# A minibinder against a halobacterial SUI1 homolog

The most distinctive residue of this site was a lysine projecting from a target helix beside an exposed strand edge, where it offered both a positive charge and an aliphatic stem to lean on. The target was the protein translation factor SUI1 homolog from Halobacteria, and the binder had 94 residues.

Target sequence: MAKDDFNSITGLPEELGIDEDLGRTEQRLRVRIEKRRYDKPVTIVEGFDTDSVDLKELASELKRKMATGGTIQDEAIELQGNHRERVGEVLREKGYAIE

Starting binder: SNNYHELDRVDYDKKNSIITVYRIIEDKKTGEIKVYRTKNKGYSAEAAYDLLDSGNFEELSLKEAYEDLKKAFEYGEGYSDKEEEILDKIKEKQ

Structure prediction before any mutation:
Amino acid sequence: MAKDDFNSITGLPEELGIDEDLGRTEQRLRVRIEKRRYDKPVTIVEGFDTDSVDLKELASELKRKMATGGTIQDEAIELQGNHRERVGEVLREKGYAIE
Amino acid sequence: SNNYHELDRVDYDKKNSIITVYRIIEDKKTGEIKVYRTKNKGYSAEAAYDLLDSGNFEELSLKEAYEDLKKAFEYGEGYSDKEEEILDKIKEKQ
Repeated sequence: MAKDDFNSITGLPEELGIDEDLGRTEQRLRVRIEKRRYDKPVTIVEGFDTDSVDLKELASELKRKMATGGTIQDEAIELQGNHRERVGEVLREKGYAIE
Repeated sequence: SNNYHELDRVDYDKKNSIITVYRIIEDKKTGEIKVYRTKNKGYSAEAAYDLLDSGNFEELSLKEAYEDLKKAFEYGEGYSDKEEEILDKIKEKQ
């Protein structure tokens, strides 16, 4: 039937084109190191849209993959130690943009 | 709707090849803090991963927890602001 041609030919935004054109489909995160008591590093992951990300599940995955401890505080994930590079790699593999 | 704050801490004792995992749970309503500990031989990411998934945690008394965590925070890797807050609360409760 020609009805499917009608929608696909027009390229209407009801598909995901608008989000891709504006780059809004990617969540941009920041990964930074903060030095804490005794000059010890903590890896902080922030910038989440908490409506779209299960922070508890992501934090659990990062703790396991970094083989380290951590918590969630102020809608950010905090991890023991300096894991900035590897955390960035894991997050990019999951589809996040890193600033 | 999680009524608890959960914080994990992993400490590596390279000299003795021992990994210790602490799990700290704070009840957001009451402020009650419980500290659990598990440890095993190992010094690898896989060993730490296994302990993080382990169900073999044992609850510490608050006195035991304070003594262990004070050392871990001083000699271990990195601190969260939440970790320091919790240590102070445990100190007050003994």

All structures and outcomes here came from computation, with nothing measured at the bench.

At the start, the binder's first strand ran along target G70 and T71, next to that lysine, K63. Its first helix lay against target R64 and A67, and its C-terminal region reached target R36 to K40. Each mutant was built on the template, the best design up to that point, and compared with it.

## The strand pairing and its flanks

The first mutant combined D8->F and Y79->W. Binder D8 had leaned on target K63, formed a salt bridge with it and paired backbones with G70, while binder Y79 had rested on target R37 and made a backbone hydrogen bond to R36. Computed binding went down. The new residues kept all of this except the salt bridge, whose loss was a likely cost, although binder A48 also left target A67.

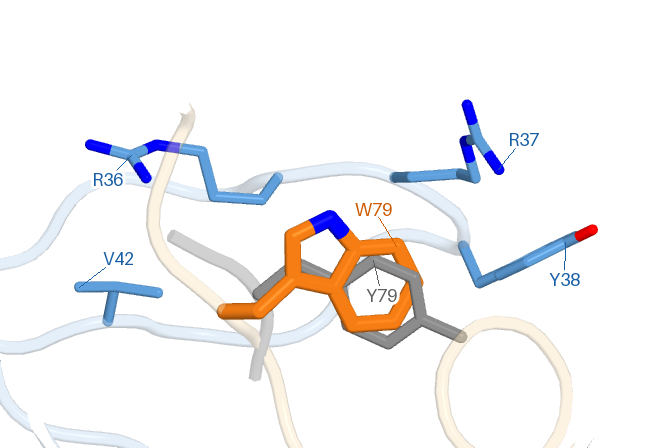
Binder Y79->W beside target R36, R37 and Y38, with the old side chain gray, the new one orange and target residues blue. The close-ups each come from a single predicted structure, whose polar contacts are dashed; some don't hold up in repeat predictions, and the text doesn't count them.

Next came E6->D, A48->G, F73->W and E84->A. The E6 backbone had bonded to target T71, A48 had sat on target A67, F73 had grazed target Y38, and E84 had lain against target R37. The mutant was predicted to bind far worse, and no reliable complex emerged. Trimming several contacting side chains may have been responsible, as may putting glycine in a helix.

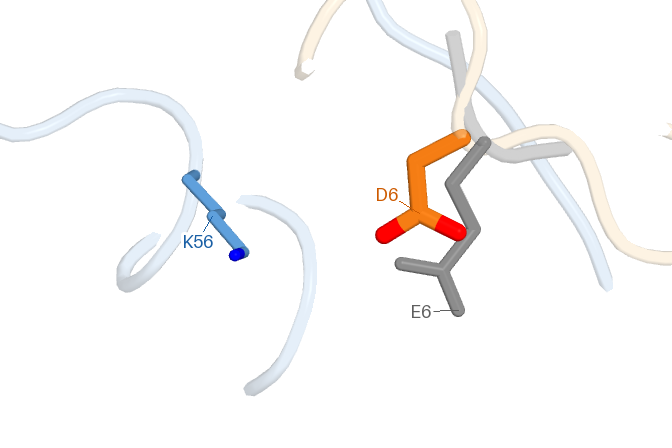
Binder E6->D with target K56.

D8->Q altered the partner of target K63, alongside D11->Q, A45->F and E83->N. Binder D11 and A45 had only brushed target Q80 and A67, respectively, and E83 had no lasting contact. This set underperformed badly in silico and could not be placed with confidence. Losing the charge at position 8 was again a suspect, together with crowding at position 45.

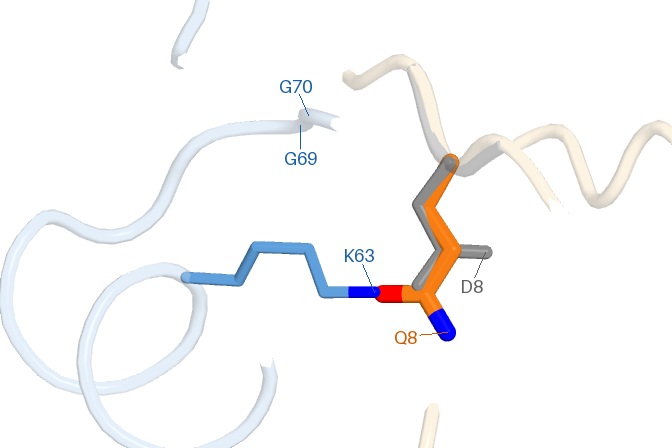
Binder D8->Q laid onto the earlier pose, with target K63, G69 and G70.

E77->G and D81->S removed two acids. Binder E77 had skimmed target K40, Q80, G81 and H83, while D81 had bridged to target R36 but sat near the like-charged E34. Computed binding went up, and this mutant became the template. Binder S81 hydrogen-bonded to target Q73, and G77 grazed target Y38. The new bond and relief from repulsion may have outweighed losing the salt bridge and binder H5's bond to the target I72 backbone.

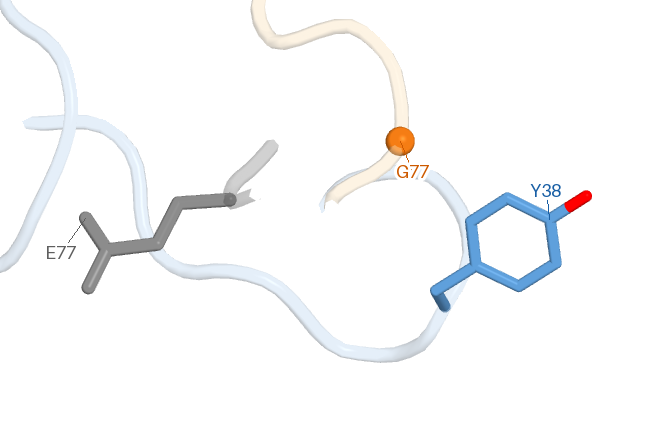
Binder E77->G near target Y38, with the old binder laid onto the new pose.

## Along the first strand

L7->Y and R9->Q replaced a leucine resting on target T71 and an arginine now only lightly touching target G69 and Q80. The result was expected to be a much weaker binder. No convincing arrangement was found, perhaps because tyrosine was too bulky to lie over target T71.

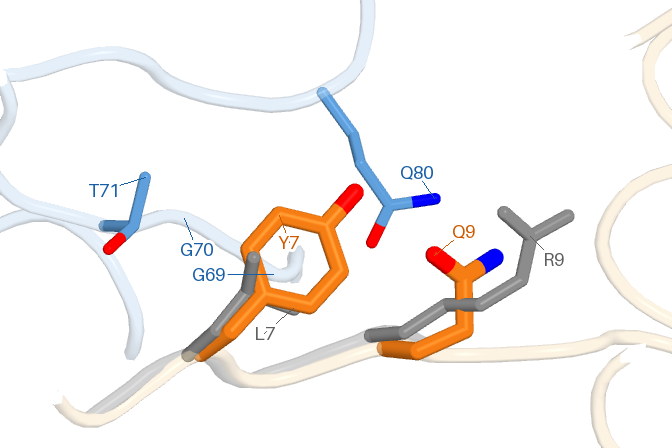
Binder L7->Y and R9->Q laid onto the earlier pose, with target G69, G70, T71 and Q80.

L7->Y was then paired with D8->H, changing the residues on target T71 and K63. Computed binding fell steeply, leaving no trustworthy pose. Tyrosine was the common factor with the previous mutant, but histidine also gave up the charge that complemented the lysine.

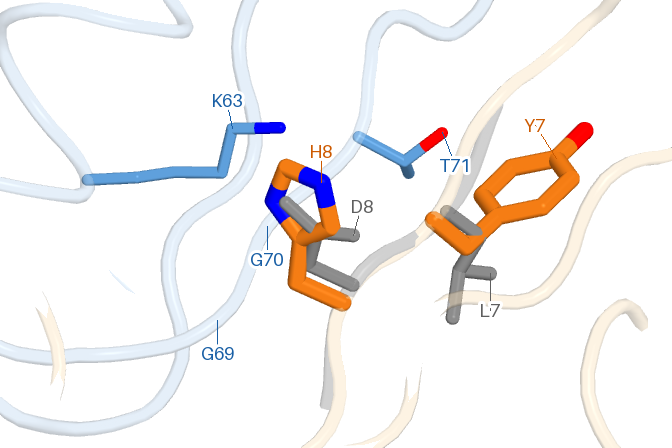
Binder D8->H and L7->Y on the earlier pose, beside target K63, G70 and T71.

V10->I came with Y43->S. Binder V10 had nestled against target T68 and bonded through its backbone to target Q80, whereas Y43 had no steady partner. The pair underperformed in silico. Isoleucine kept valine's contacts, but binder A48 came off target A67, so its shape may have nudged the neighbouring helix.

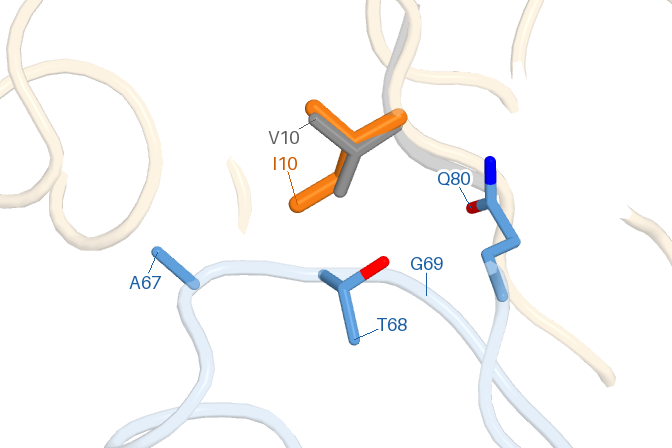
Binder V10->I among target A67, T68, G69 and Q80.

Another mutant joined D8->H, opposite target K63, to V10->K, opposite target T68. Together they were predicted to be very harmful, and the binder found no dependable placement. Plausibly, removing an acid and adding a base suited this positively charged face poorly.

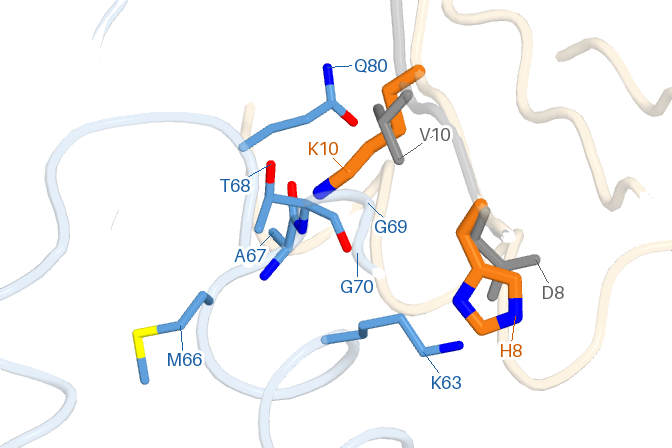
Binder D8->H and V10->K overlaid on the earlier pose, with target K63, A67, T68 and Q80.

E6->Y and V10->A changed residues whose backbones had bonded to target T71 and Q80. Predicted binding was far worse, with no credible complex to inspect. Alanine may have been too short to cover target T68, though the tyrosine could also have been at fault.

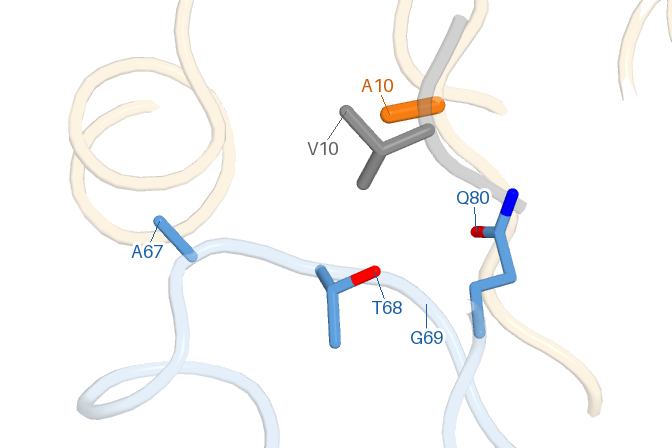
Binder V10->A on the earlier pose, facing target A67, T68, G69 and Q80.

R9->Q returned with D68->L. Binder R9 had brushed target G69 and Q80, and D68 had made no persistent contact. This mutant outperformed the template in silico and replaced it. The pose shifted: Q9 hydrogen-bonded to target Q80, E6 bridged to target K63, and A45 settled on target A67 in place of binder A48 and L52. Binder V10 lost its backbone bond, and binder R23 approached the like charge of target K63. The new polar contacts may explain the gain, but L68, still without a partner, could have acted indirectly. Glutamine's acceptance here also cast more suspicion on L7->Y in their earlier pairing.

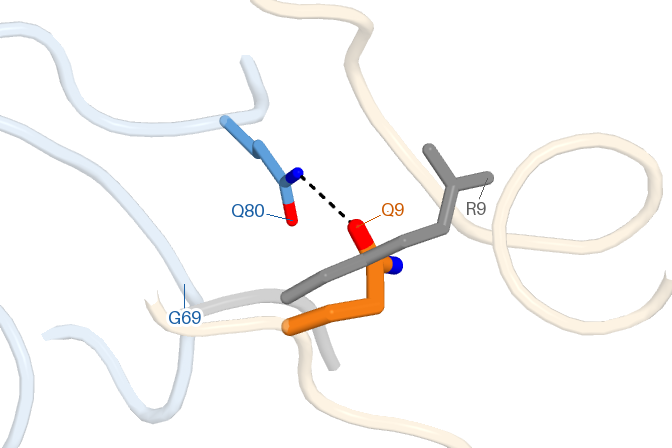
Binder R9->Q with target G69 and Q80.

## Around the target helix and its adjoining loop

H5->L, Y12->P, A45->P and S80->I were made together. Binder H5 had hydrogen-bonded to target T71 and Y12 to the backbone of target A67, on which A45 rested, while S80 had grazed target R36, V42, E78 and Q80. Computed binding dropped sharply, and the pose became uncertain. Prolines in a strand and a helix were the likeliest cause, since proline restricts the backbone and lacks its amide hydrogen.

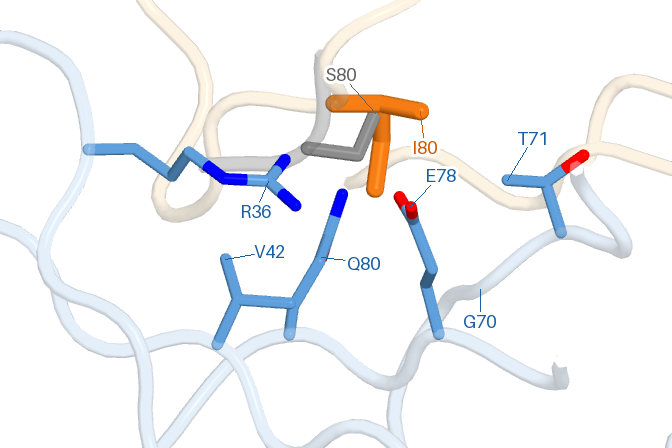
Binder S80->I near target R36, V42, E78 and Q80.

The next set was D8->W, Y49->W, D53->E and E83->L. Binder D8 had held target K63, and Y49 had lain across target K63 and R64 while bonding to the T68 backbone. Binder D53 had bridged to target R64, and E83 had bonded to target Q80. A far weaker binder was predicted, with no well-defined complex. The tryptophans removed a charge and a hydroxyl and probably crowded the lysine, though neither was tested alone.

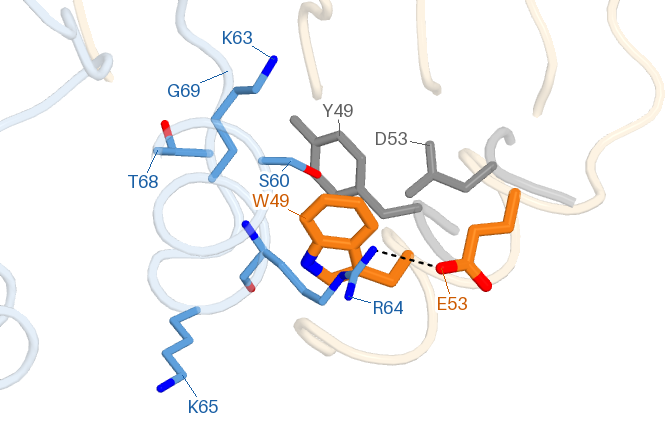
Binder Y49->W and D53->E against target K63, R64 and T68.

L7->V and V10->L exchanged the side chains on target T71 and T68, while I19->T and Y43->S changed positions without stable target contacts. The combination was predicted to be helpful and became the template. Binder V7 stayed on target T71, and L10 covered target A67 as well as T68, although binder Y79 lost packing against target R36 and K40. Leucine's longer reach was an attractive explanation, but no mutant isolated it.

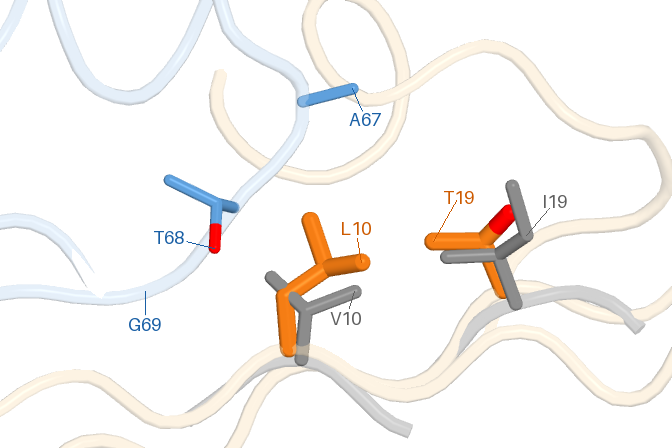
Binder V10->L and I19->T, with target A67, T68 and G69.

L10->I altered that contact with target A67 and T68, and K93->L changed a residue with no regular partner. The mutant was predicted to bind worse. Binder I10 lay on target T68 and G69 and regained the backbone bond to Q80, but missed A67. Binder Y12 and A48 engaged that alanine as A45 left it, and Q9 lost its bond to target Q80. Branching next to the backbone seemed to fit less well than leucine's shape.

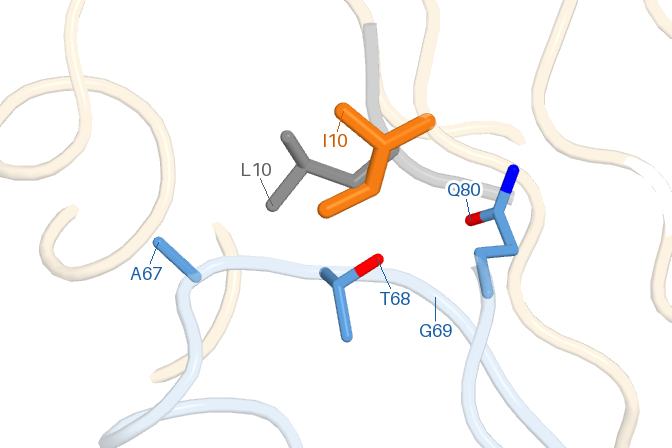
Binder L10->I beside target A67, T68, G69 and Q80.

L10->N put an amide on the same target loop, and D50->Y replaced an acid that had bridged to target R64. In silico, the pair underperformed by a wide margin. Binder N10 bonded to the target A67 backbone, and Y50 leaned on target R64. Binder Y49 moved from target K63 toward T68 and G69, while H5 and V7 lost their hold on target T71. The new contacts apparently could not repay the lost nonpolar packing and charge pairing.

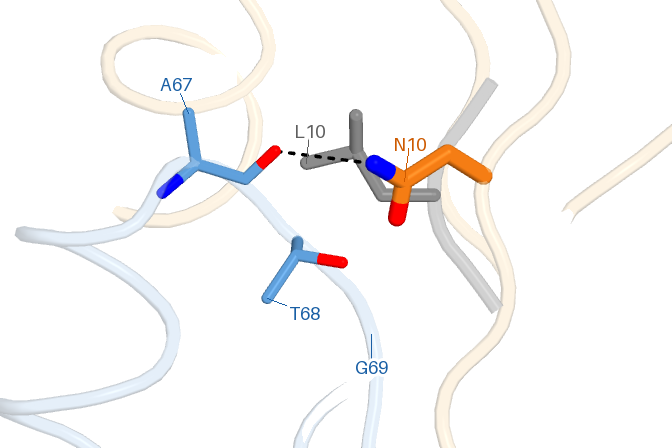
Binder L10->N with target A67, T68 and G69.

E46->G and G77->E involved glancing contacts, E46 with target R64 and G77 with target K40, P41, Q80 and G81. The swaps were predicted to be harmless, leaving computed binding about level, and the template was kept. The G46 backbone bonded to target R64, E77 stayed peripheral, Y79 regained packing on target R36, and D8 lost its packing on target K63. This hinted that D81->S had mattered more than E77->G earlier, though opposing effects could have cancelled here.

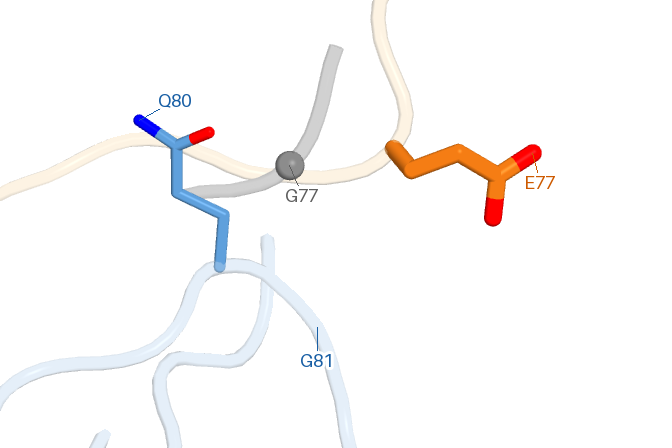
Binder G77->E near target Q80 and G81.

R23->L removed the positive charge near target K63, and Y49->E replaced the ring spanning target K63 and R64 and bonding to T68. Computed binding went far down, and no pose was reliable. Glutamate offered a complementary charge but probably could not match the ring's packing, and losing binder R23 may also have disturbed the fold.

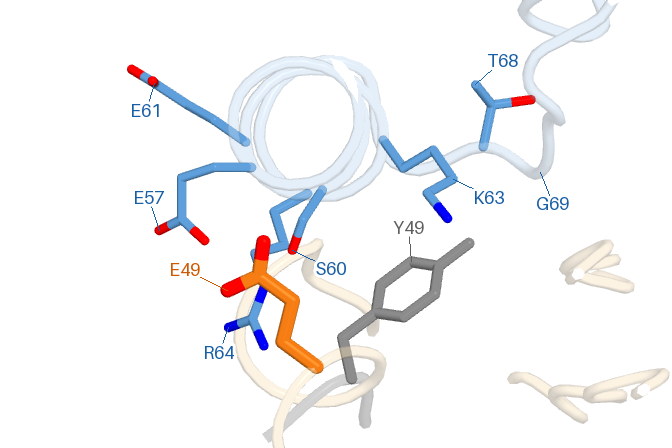
Binder Y49->E laid onto the earlier pose, with target K63, R64 and T68.

## The whole interface

The best design carried L7->V, R9->Q, V10->L, I19->T, Y43->S, D68->L, E77->G and D81->S. It was predicted to bind far better than the start, with a confidently modelled interface.

Final binder: SNNYHEVDQLDYDKKNSITTVYRIIEDKKTGEIKVYRTKNKGSSAEAAYDLLDSGNFEELSLKEAYELLKKAFEYGGGYSSKEEEILDKIKEKQ

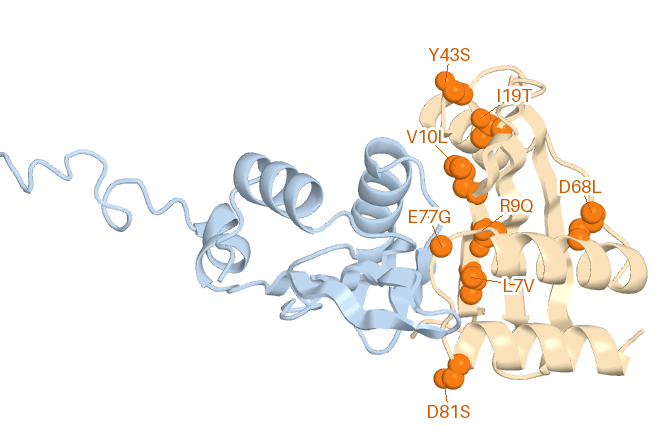
The final complex, with the target pale blue, the binder pale orange and side chains that differ from the start as orange spheres.

Because swaps always came in groups, preferences at single positions remained inferences. The predictions favored a binder strand paired along target G70 and T71, with acids at 6 and 8 for target K63, a modest aliphatic residue at 7, glutamine at 9 for target Q80, and leucine at 10 over target A67 and T68. On the adjoining binder helix, they favored a small residue at 45, tyrosine at 49, and acids at 50 and 53 for target R64. Binder E74, G76, Y79 and E84 held the flank at target R37, Y38 and K40, where a small neutral residue seemed to suit binder position 81.

The predictions argued against aromatics at binder positions 7 and 8, prolines in the contacting strand and helix, tiny or polar residues or isoleucine at 10, and giving up the tyrosine or the acids facing target K63 and R64.